Scientist: The target is a GFA family protein from Phenylobacterium sp.: MKKTYHGSCHCQAVAFEVDLDLQAGTSKCDCSFCTKNRYWKAFAQAKDVRVLQGQDQLTDYQWGPKHLHLWFCKHCGARPYGTGELEELGGAFYAINLACLDDLAPEEWVAAPVFVMDGRHGEYEREADVRGHL

The starting binder is a nanobody: DVQLVESGGGLVQPGGSLRLSCAASGDSIKRYSMGWYRQAPGKQRELVATITTRGSTNYADSVKGRFTISRDNAKNTVYLQMNSLRPEDTAVYYCNAYKAFAFLVIENYWGQGTLVTVSS

Folding the sequences together gives this model.
Amino acid sequence: MKKTYHGSCHCQAVAFEVDLDLQAGTSKCDCSFCTKNRYWKAFAQAKDVRVLQGQDQLTDYQWGPKHLHLWFCKHCGARPYGTGELEELGGAFYAINLACLDDLAPEEWVAAPVFVMDGRHGEYEREADVRGHL
Amino acid sequence: DVQLVESGGGLVQPGGSLRLSCAASGDSIKRYSMGWYRQAPGKQRELVATITTRGSTNYADSVKGRFTISRDNAKNTVYLQMNSLRPEDTAVYYCNAYKAFAFLVIENYWGQGTLVTVSS
Repeated sequence: MKKTYHGSCHCQAVAFEVDLDLQAGTSKCDCSFCTKNRYWKAFAQAKDVRVLQGQDQLTDYQWGPKHLHLWFCKHCGARPYGTGELEELGGAFYAINLACLDDLAPEEWVAAPVFVMDGRHGEYEREADVRGHL
Repeated sequence: DVQLVESGGGLVQPGGSLRLSCAASGDSIKRYSMGWYRQAPGKQRELVATITTRGSTNYADSVKGRFTISRDNAKNTVYLQMNSLRPEDTAVYYCNAYKAFAFLVIENYWGQGTLVTVSS
């Protein structure tokens, strides 16, 4: 069942709401981006996300095939979410950084299923063999 | 949407074997990575085994050499053969189907689980 979470960057310039069911699953990845940024995330369709303020305070980072906008706050550096668009995903979507959800209880977070993807080898449909450092 | 129903769980003595089945409906499993995860009381759900759309497998260290995942796309079914069972394998076993886009899980389906108890 989806629940509404409230998220922000560290300095509060960026604020949003998102409807997520964390029991459906979350992900980590051992690719260089997720490793450097400690990016534990959940997928949301745009209809489930409401950006309340500060989209104009975010800086866009893209690399590789540039399918995703990996936003970060230009003031504090926090990464509240990324965005992308694909027709087969229902259009616009978000990669929500769980660390930026202010009302996500630690117990709730650790209970959520996590898929740890083998992004080091570009095999996102496969789980990473070594994961304890992520 | 995919619906997953596990079967084959039960009570078994240490050293015994069980075969779990996961029957899928609503879509063909050929489009999904499939997996088995397990959750013991009071613990997080953990990876047991996965098999990609092309048949590549991945196993948790604790089950390597004892468990084998396989898929039969024609029967829309995934299997977990569990040999040399130990008491620490006691858990609810969940079937999973998922699809990724880059580092995101964009489709994700779980079965209701089947209980495996390993006890002397």

Where do they meet?

Colleague: Every structure and binding outcome here is computed, and none is measured. Numbering runs sequentially along each chain, without an antibody scheme. In the binder's CDR3, F103 sits among target C29, F33, C34, Y39, K41, L68 and L70, while binder F101, L104 and I106 cover a hydrophobic patch around target F43, L86, L89 and F93. CDR2 and the framework reach the target's charged E125, R126 and E127.

Scientist: What do Y98F and V105Y in CDR3 do?

Colleague: They bring a large predicted loss, so the start remains the parent sequence. Without its hydroxyl, binder residue 98 cannot hydrogen-bond to the backbone of target E125, and it also leaves target F115. The new tyrosine adds contact with target M117, apparently too little compensation.

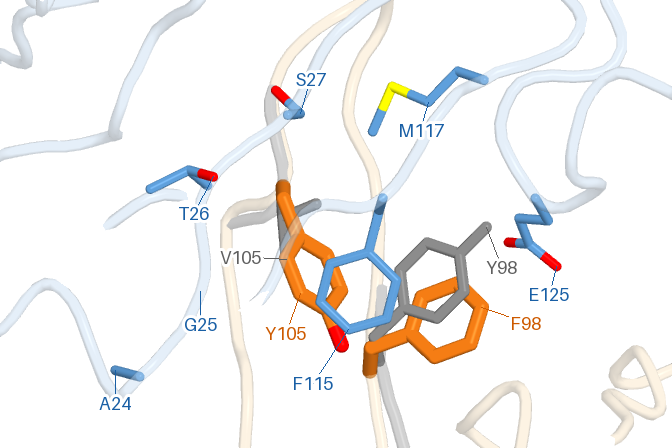
V105Y and Y98F near target F115, M117 and E125, with old side chains gray, new ones orange and target residues blue. Dashes in these pictures mark polar contacts in a single prediction; the text follows the consensus of the predictions, so the two can differ.

Scientist: And Y98R with V105L?

Colleague: Predicted binding is improved, and this variant becomes the parent sequence. The arginine stays against target F115 and trades the backbone hydrogen bond for a salt bridge with target E127. The longer leucine reaches target G25 and T26 as well as F115. A positive charge plausibly suits this acidic stretch, though either mutation could be responsible.

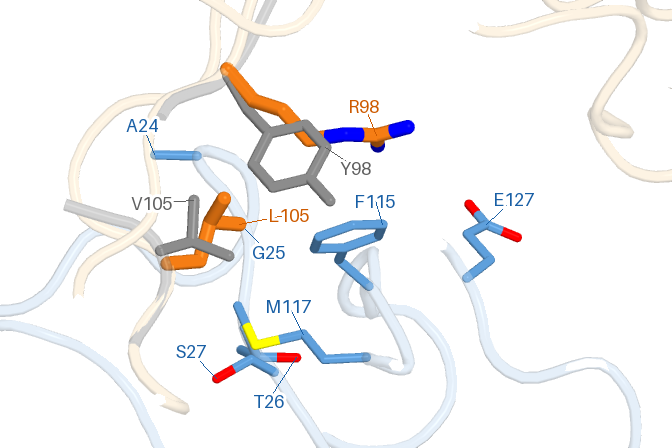
V105L and Y98R with target G25, T26, F115 and E127.

Scientist: What about L104N, with L105V restoring the valine?

Colleague: That is predicted to be deleterious. Binder L104 lies against target K41, F43, F93 and A95, whereas asparagine only grazes this largely nonpolar surface, probably a poor home for an amide. The valine gives up target G25 and T26, and binder F103 loses its backbone hydrogen bond to target S27.

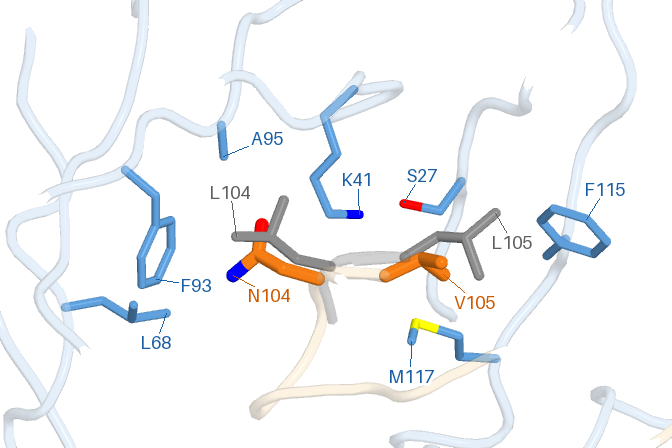
L105V and L104N with target K41, F93, A95 and F115.

Scientist: How do F101L and A102S fare, earlier in CDR3?

Colleague: This variant is expected to be a weaker binder. Leucine keeps target L86 and F93 but misses H67, L68 and L89, which the ring reaches. Serine, like alanine, hardly meets the target. The lost coverage may matter, but the pair doesn't establish that.

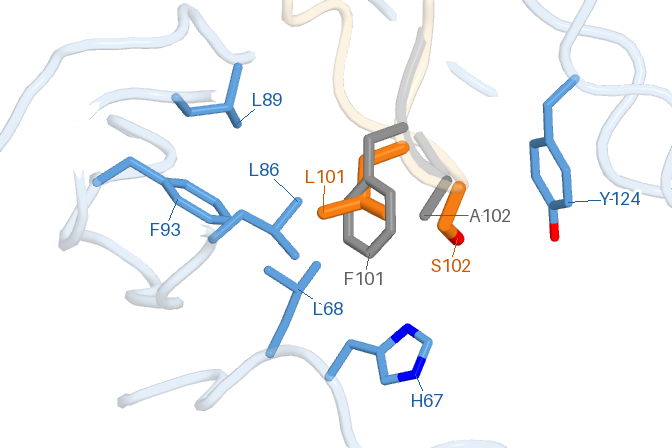
F101L and A102S beside target H67, L68, L86, L89 and F93.

Scientist: Suppose the loop takes A100R, L104F and L105Y.

Colleague: Predicted binding is greatly reduced. The arginine finds no stable partner, the phenylalanine exchanges target K41 and A95 for L68 and Y124, and the tyrosine leaves target G25, T26 and F115 for the patch around F43. Binder F103 again loses its bond to target S27, suggesting that the added bulk rearranges the loop.

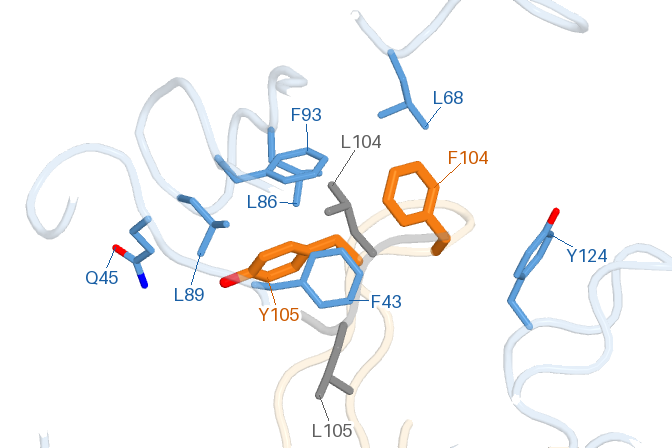
L104F and L105Y near target F43, L68 and F93, with the old binder laid onto the new pose.

Scientist: What if L104A comes with I106F?

Colleague: The result is a predicted loss. The pose shifts, with the alanine moving to target C29 and M117 and bonding through its backbone to target S27. Binder residue 106 abandons target F43 and L89 for the region around T26 and F115. These new contacts seem not to repay leaving the hydrophobic patch.

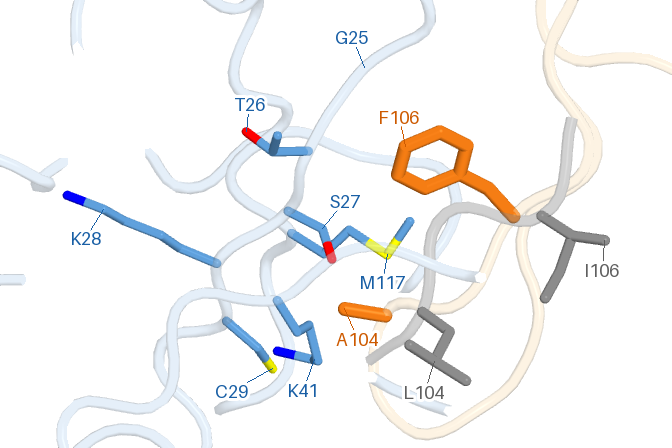
L104A and I106F with target G25, T26, S27, C29 and M117.

Scientist: And F103W, L104Y and I106V together?

Colleague: They are predicted to be strongly deleterious. Tryptophan loses the backbone hydrogen bonds to target S27 and K41, along with contact to target F33, Y39 and W63, so the pocket may fit a single ring better. The tyrosine swaps target K41 for L68, and the valine keeps isoleucine's partners, but the blame can't be apportioned.

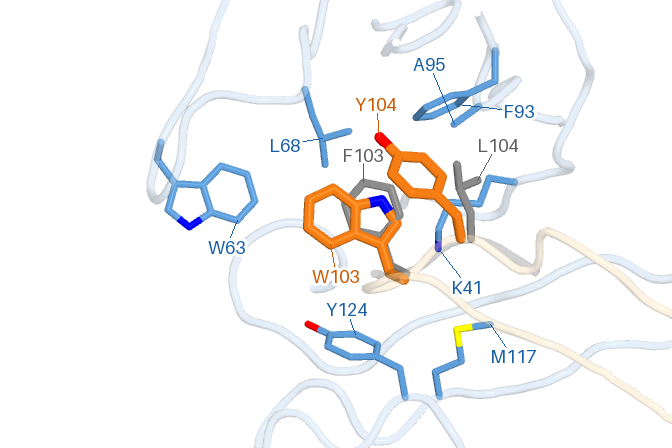
F103W and L104Y among target K41, W63, L68, F93 and Y124.

Scientist: What happens with S33H in CDR1, plus A100I and L104V?

Colleague: A much weaker binder is expected. Histidine still touches target E125, isoleucine gains contacts, and valine keeps most of leucine's, so the mutated residues explain little directly. However, binder T53 in CDR2 loses its hydrogen bonds to target E125, perhaps because the larger side chains crowd that glutamate.

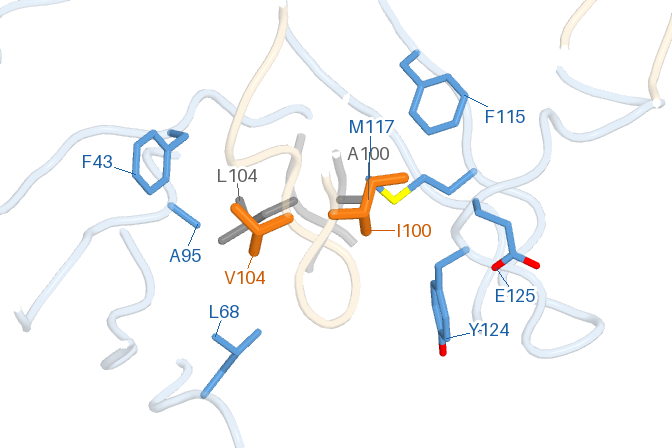
L104V and A100I with target F43, A95, M117, Y124 and E125.

Scientist: How about N58Y in CDR2, with A102E and N108D in CDR3?

Colleague: These give a predicted gain, and all three enter the parent sequence. Tyrosine stays against target R126 and reaches a hydrogen bond with target E123. Glutamate hydrogen-bonds to target H67, which alanine cannot do with its side chain. Those additions plausibly outweigh the aspartate's loss of a bond to the backbone of target A24.

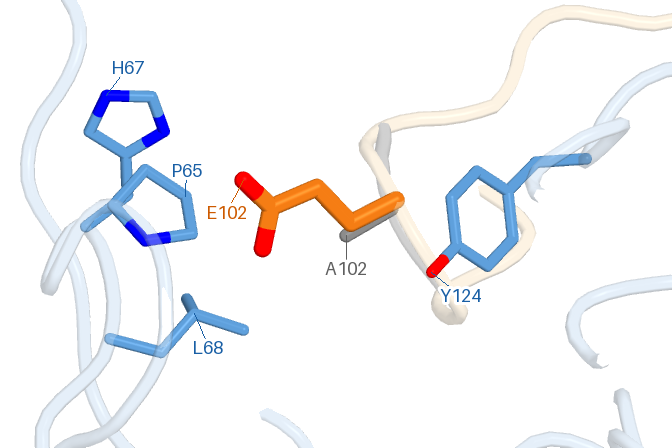
A102E beside target P65, H67, L68 and Y124.

Scientist: From there, what do F101T and D108S do?

Colleague: Predicted binding is essentially unchanged, and the parent sequence stays. Threonine gives up the ring's broad hydrophobic contact, while serine recovers the bond to target A24. Framework contacts also shift. The effects may cancel, or binder F101 may matter less than its contacts suggest.

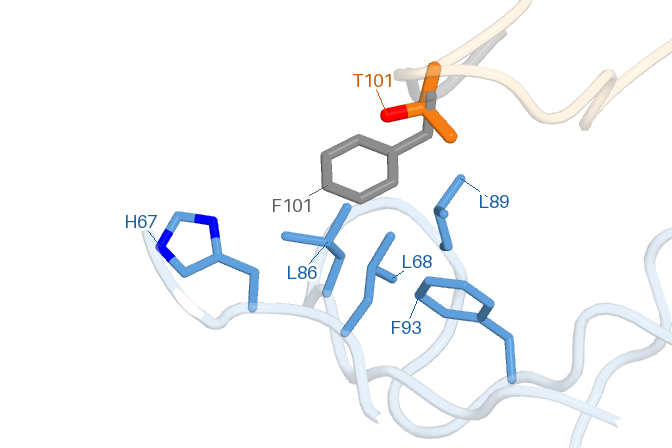
F101T with target H67, L68, L86, L89 and F93.

Scientist: And F101L paired with L105R?

Colleague: The predicted loss is large. No reliable pose emerges, so the new contacts are unknown. In the parent sequence, binder L105 rests against target G25, T26 and F115, with a backbone bond to target S27. A long, charged side chain may be hard to accommodate there.

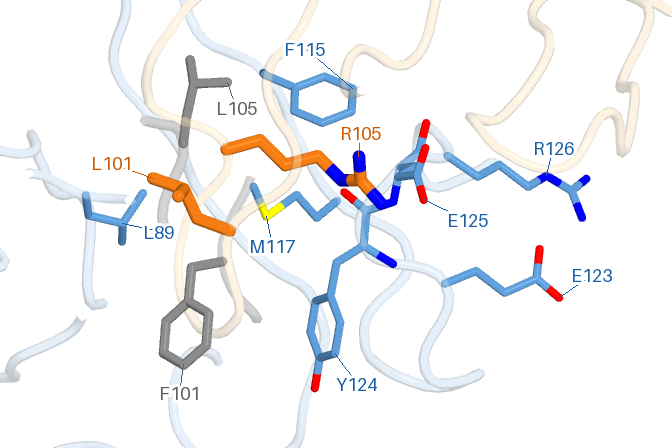
L105R and F101L laid onto the earlier design's pose, near target L89, F115 and M117.

Scientist: What comes of Y58W, E102I and L104Q?

Colleague: Predicted binding falls sharply. The binder can't be placed with confidence, leaving only the old contacts to reason from. The mutations remove the hydroxyl and carboxylate available to target E123 and H67, and put an amide where leucine meets target F43 and F93. Any of these could contribute.

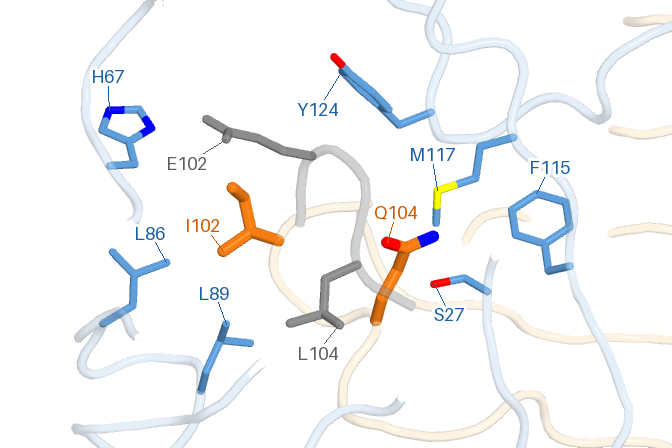
L104Q and E102I laid onto the earlier design's pose, with target S27, H67, L86 and M117.

Scientist: What about S33A and A100V?

Colleague: The pair is predicted to be beneficial and joins the parent sequence. Alanine preserves contact with target E125, so serine's hydroxyl looks dispensable. Valine settles against target M117 and Y124, which binder A100 only brushes. Filling that gap with a small hydrophobic group is a likely explanation, although the mutations aren't separated.

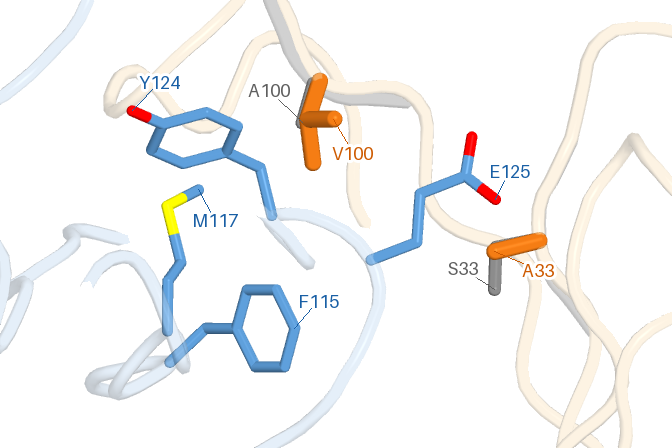
A100V and S33A with target F115, M117, Y124 and E125.

Scientist: How does T53A with I106Y turn out?

Colleague: It is expected to be a far weaker binder. There is no dependable pose to inspect. Alanine lacks the hydroxyl that binder T53 offers target E125, and tyrosine may be too large for isoleucine's place against target F43 and L89.

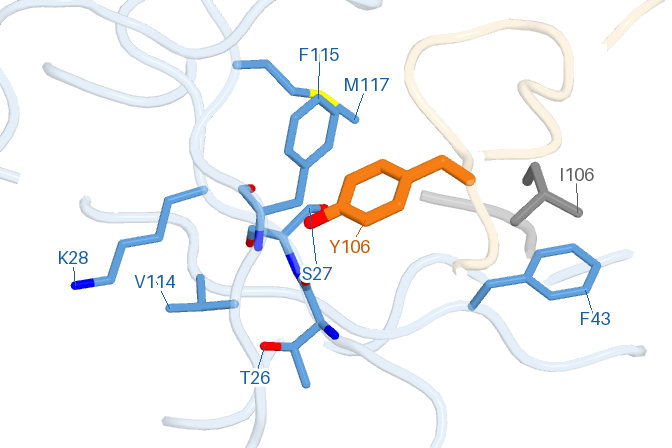
I106Y laid onto the earlier design's pose, near target T26, S27, F43 and F115.

Scientist: Suppose R98Y restores the original tyrosine, alongside F101W.

Colleague: Predicted binding is reduced. Tyrosine regains its bond to the backbone of target E125 but forfeits the salt bridge with target E127. Tryptophan reaches the same partners as phenylalanine, while binder L104 loses target F43. Either the missing charge or the extra bulk could account for it.

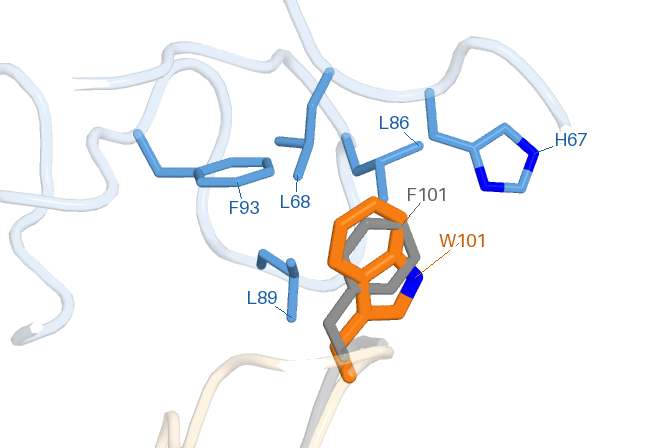
F101W among target H67, L68, L86, L89 and F93.

Scientist: And R98Y with I106W?

Colleague: That variant is predicted to be severely deleterious. Its placement is too uncertain to assign contacts. It again removes the charge paired with target E127, and the bulky indole may not fit beside target F43 and L89.

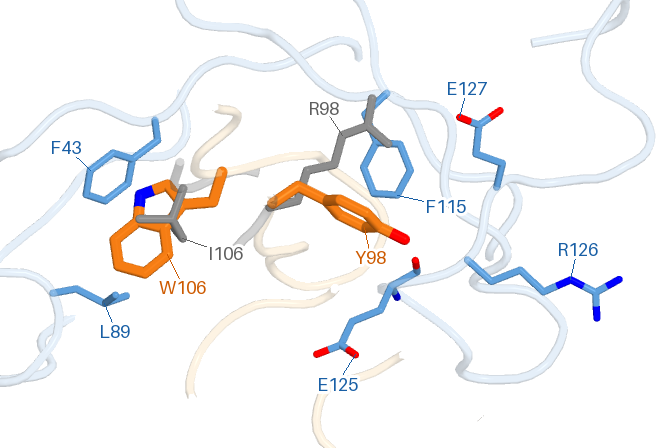
I106W and R98Y laid onto the earlier design's pose, with target F43, L89, F115 and E127.

Scientist: Which design is best overall?

Colleague: The one carrying S33A, N58Y, Y98R, A100V, A102E, V105L and N108D. Its modelled interface is confident, and it is expected to be a much stronger binder than the start: DVQLVESGGGLVQPGGSLRLSCAASGDSIKRYAMGWYRQAPGKQRELVATITTRGSTYYADSVKGRFTISRDNAKNTVYLQMNSLRPEDTAVYYCNARKVFEFLLIEDYWGQGTLVTVSS

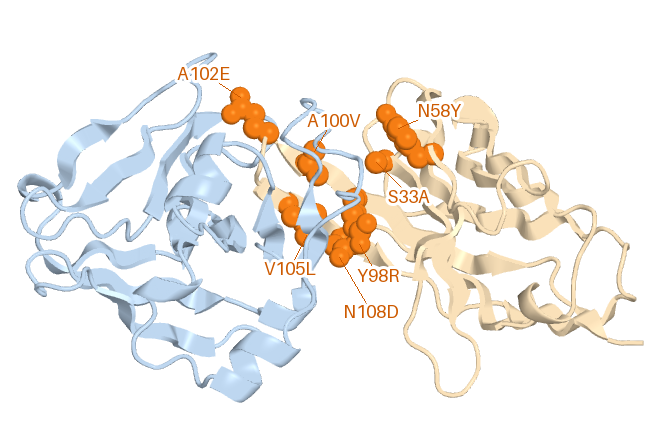
The final complex, with the target pale blue, the binder pale orange and side chains that differ from the start as orange spheres.

Scientist: So what does this target want from a binder?

Colleague: The predictions favor a hydrophobic CDR3 with closely matched sizes: phenylalanine at 103 in the pocket lined by target F33, Y39 and W63, leucine at 104 against target F43 and F93, leucine at 105 against target F115, isoleucine at 106 against target F43 and L89, and valine at 100 against target M117 and Y124. The backbone of binder F103 and L105 bonds to target S27. Binder F101 is less clear-cut, since a variant with threonine there is predicted to be neutral.

Around that core, they favor polar partners: binder R98 and Y37 for target E127, binder T53 for target E125, binder Y58 for target E123, and binder E102 for target H67, with a small residue at binder position 33. They disfavor variants that replace binder L104, enlarge F103, put aromatics at 105 or 106 or arginine at 105, or strip away those polar partners. Because the mutations all come in combinations, each single-position preference remains an inference.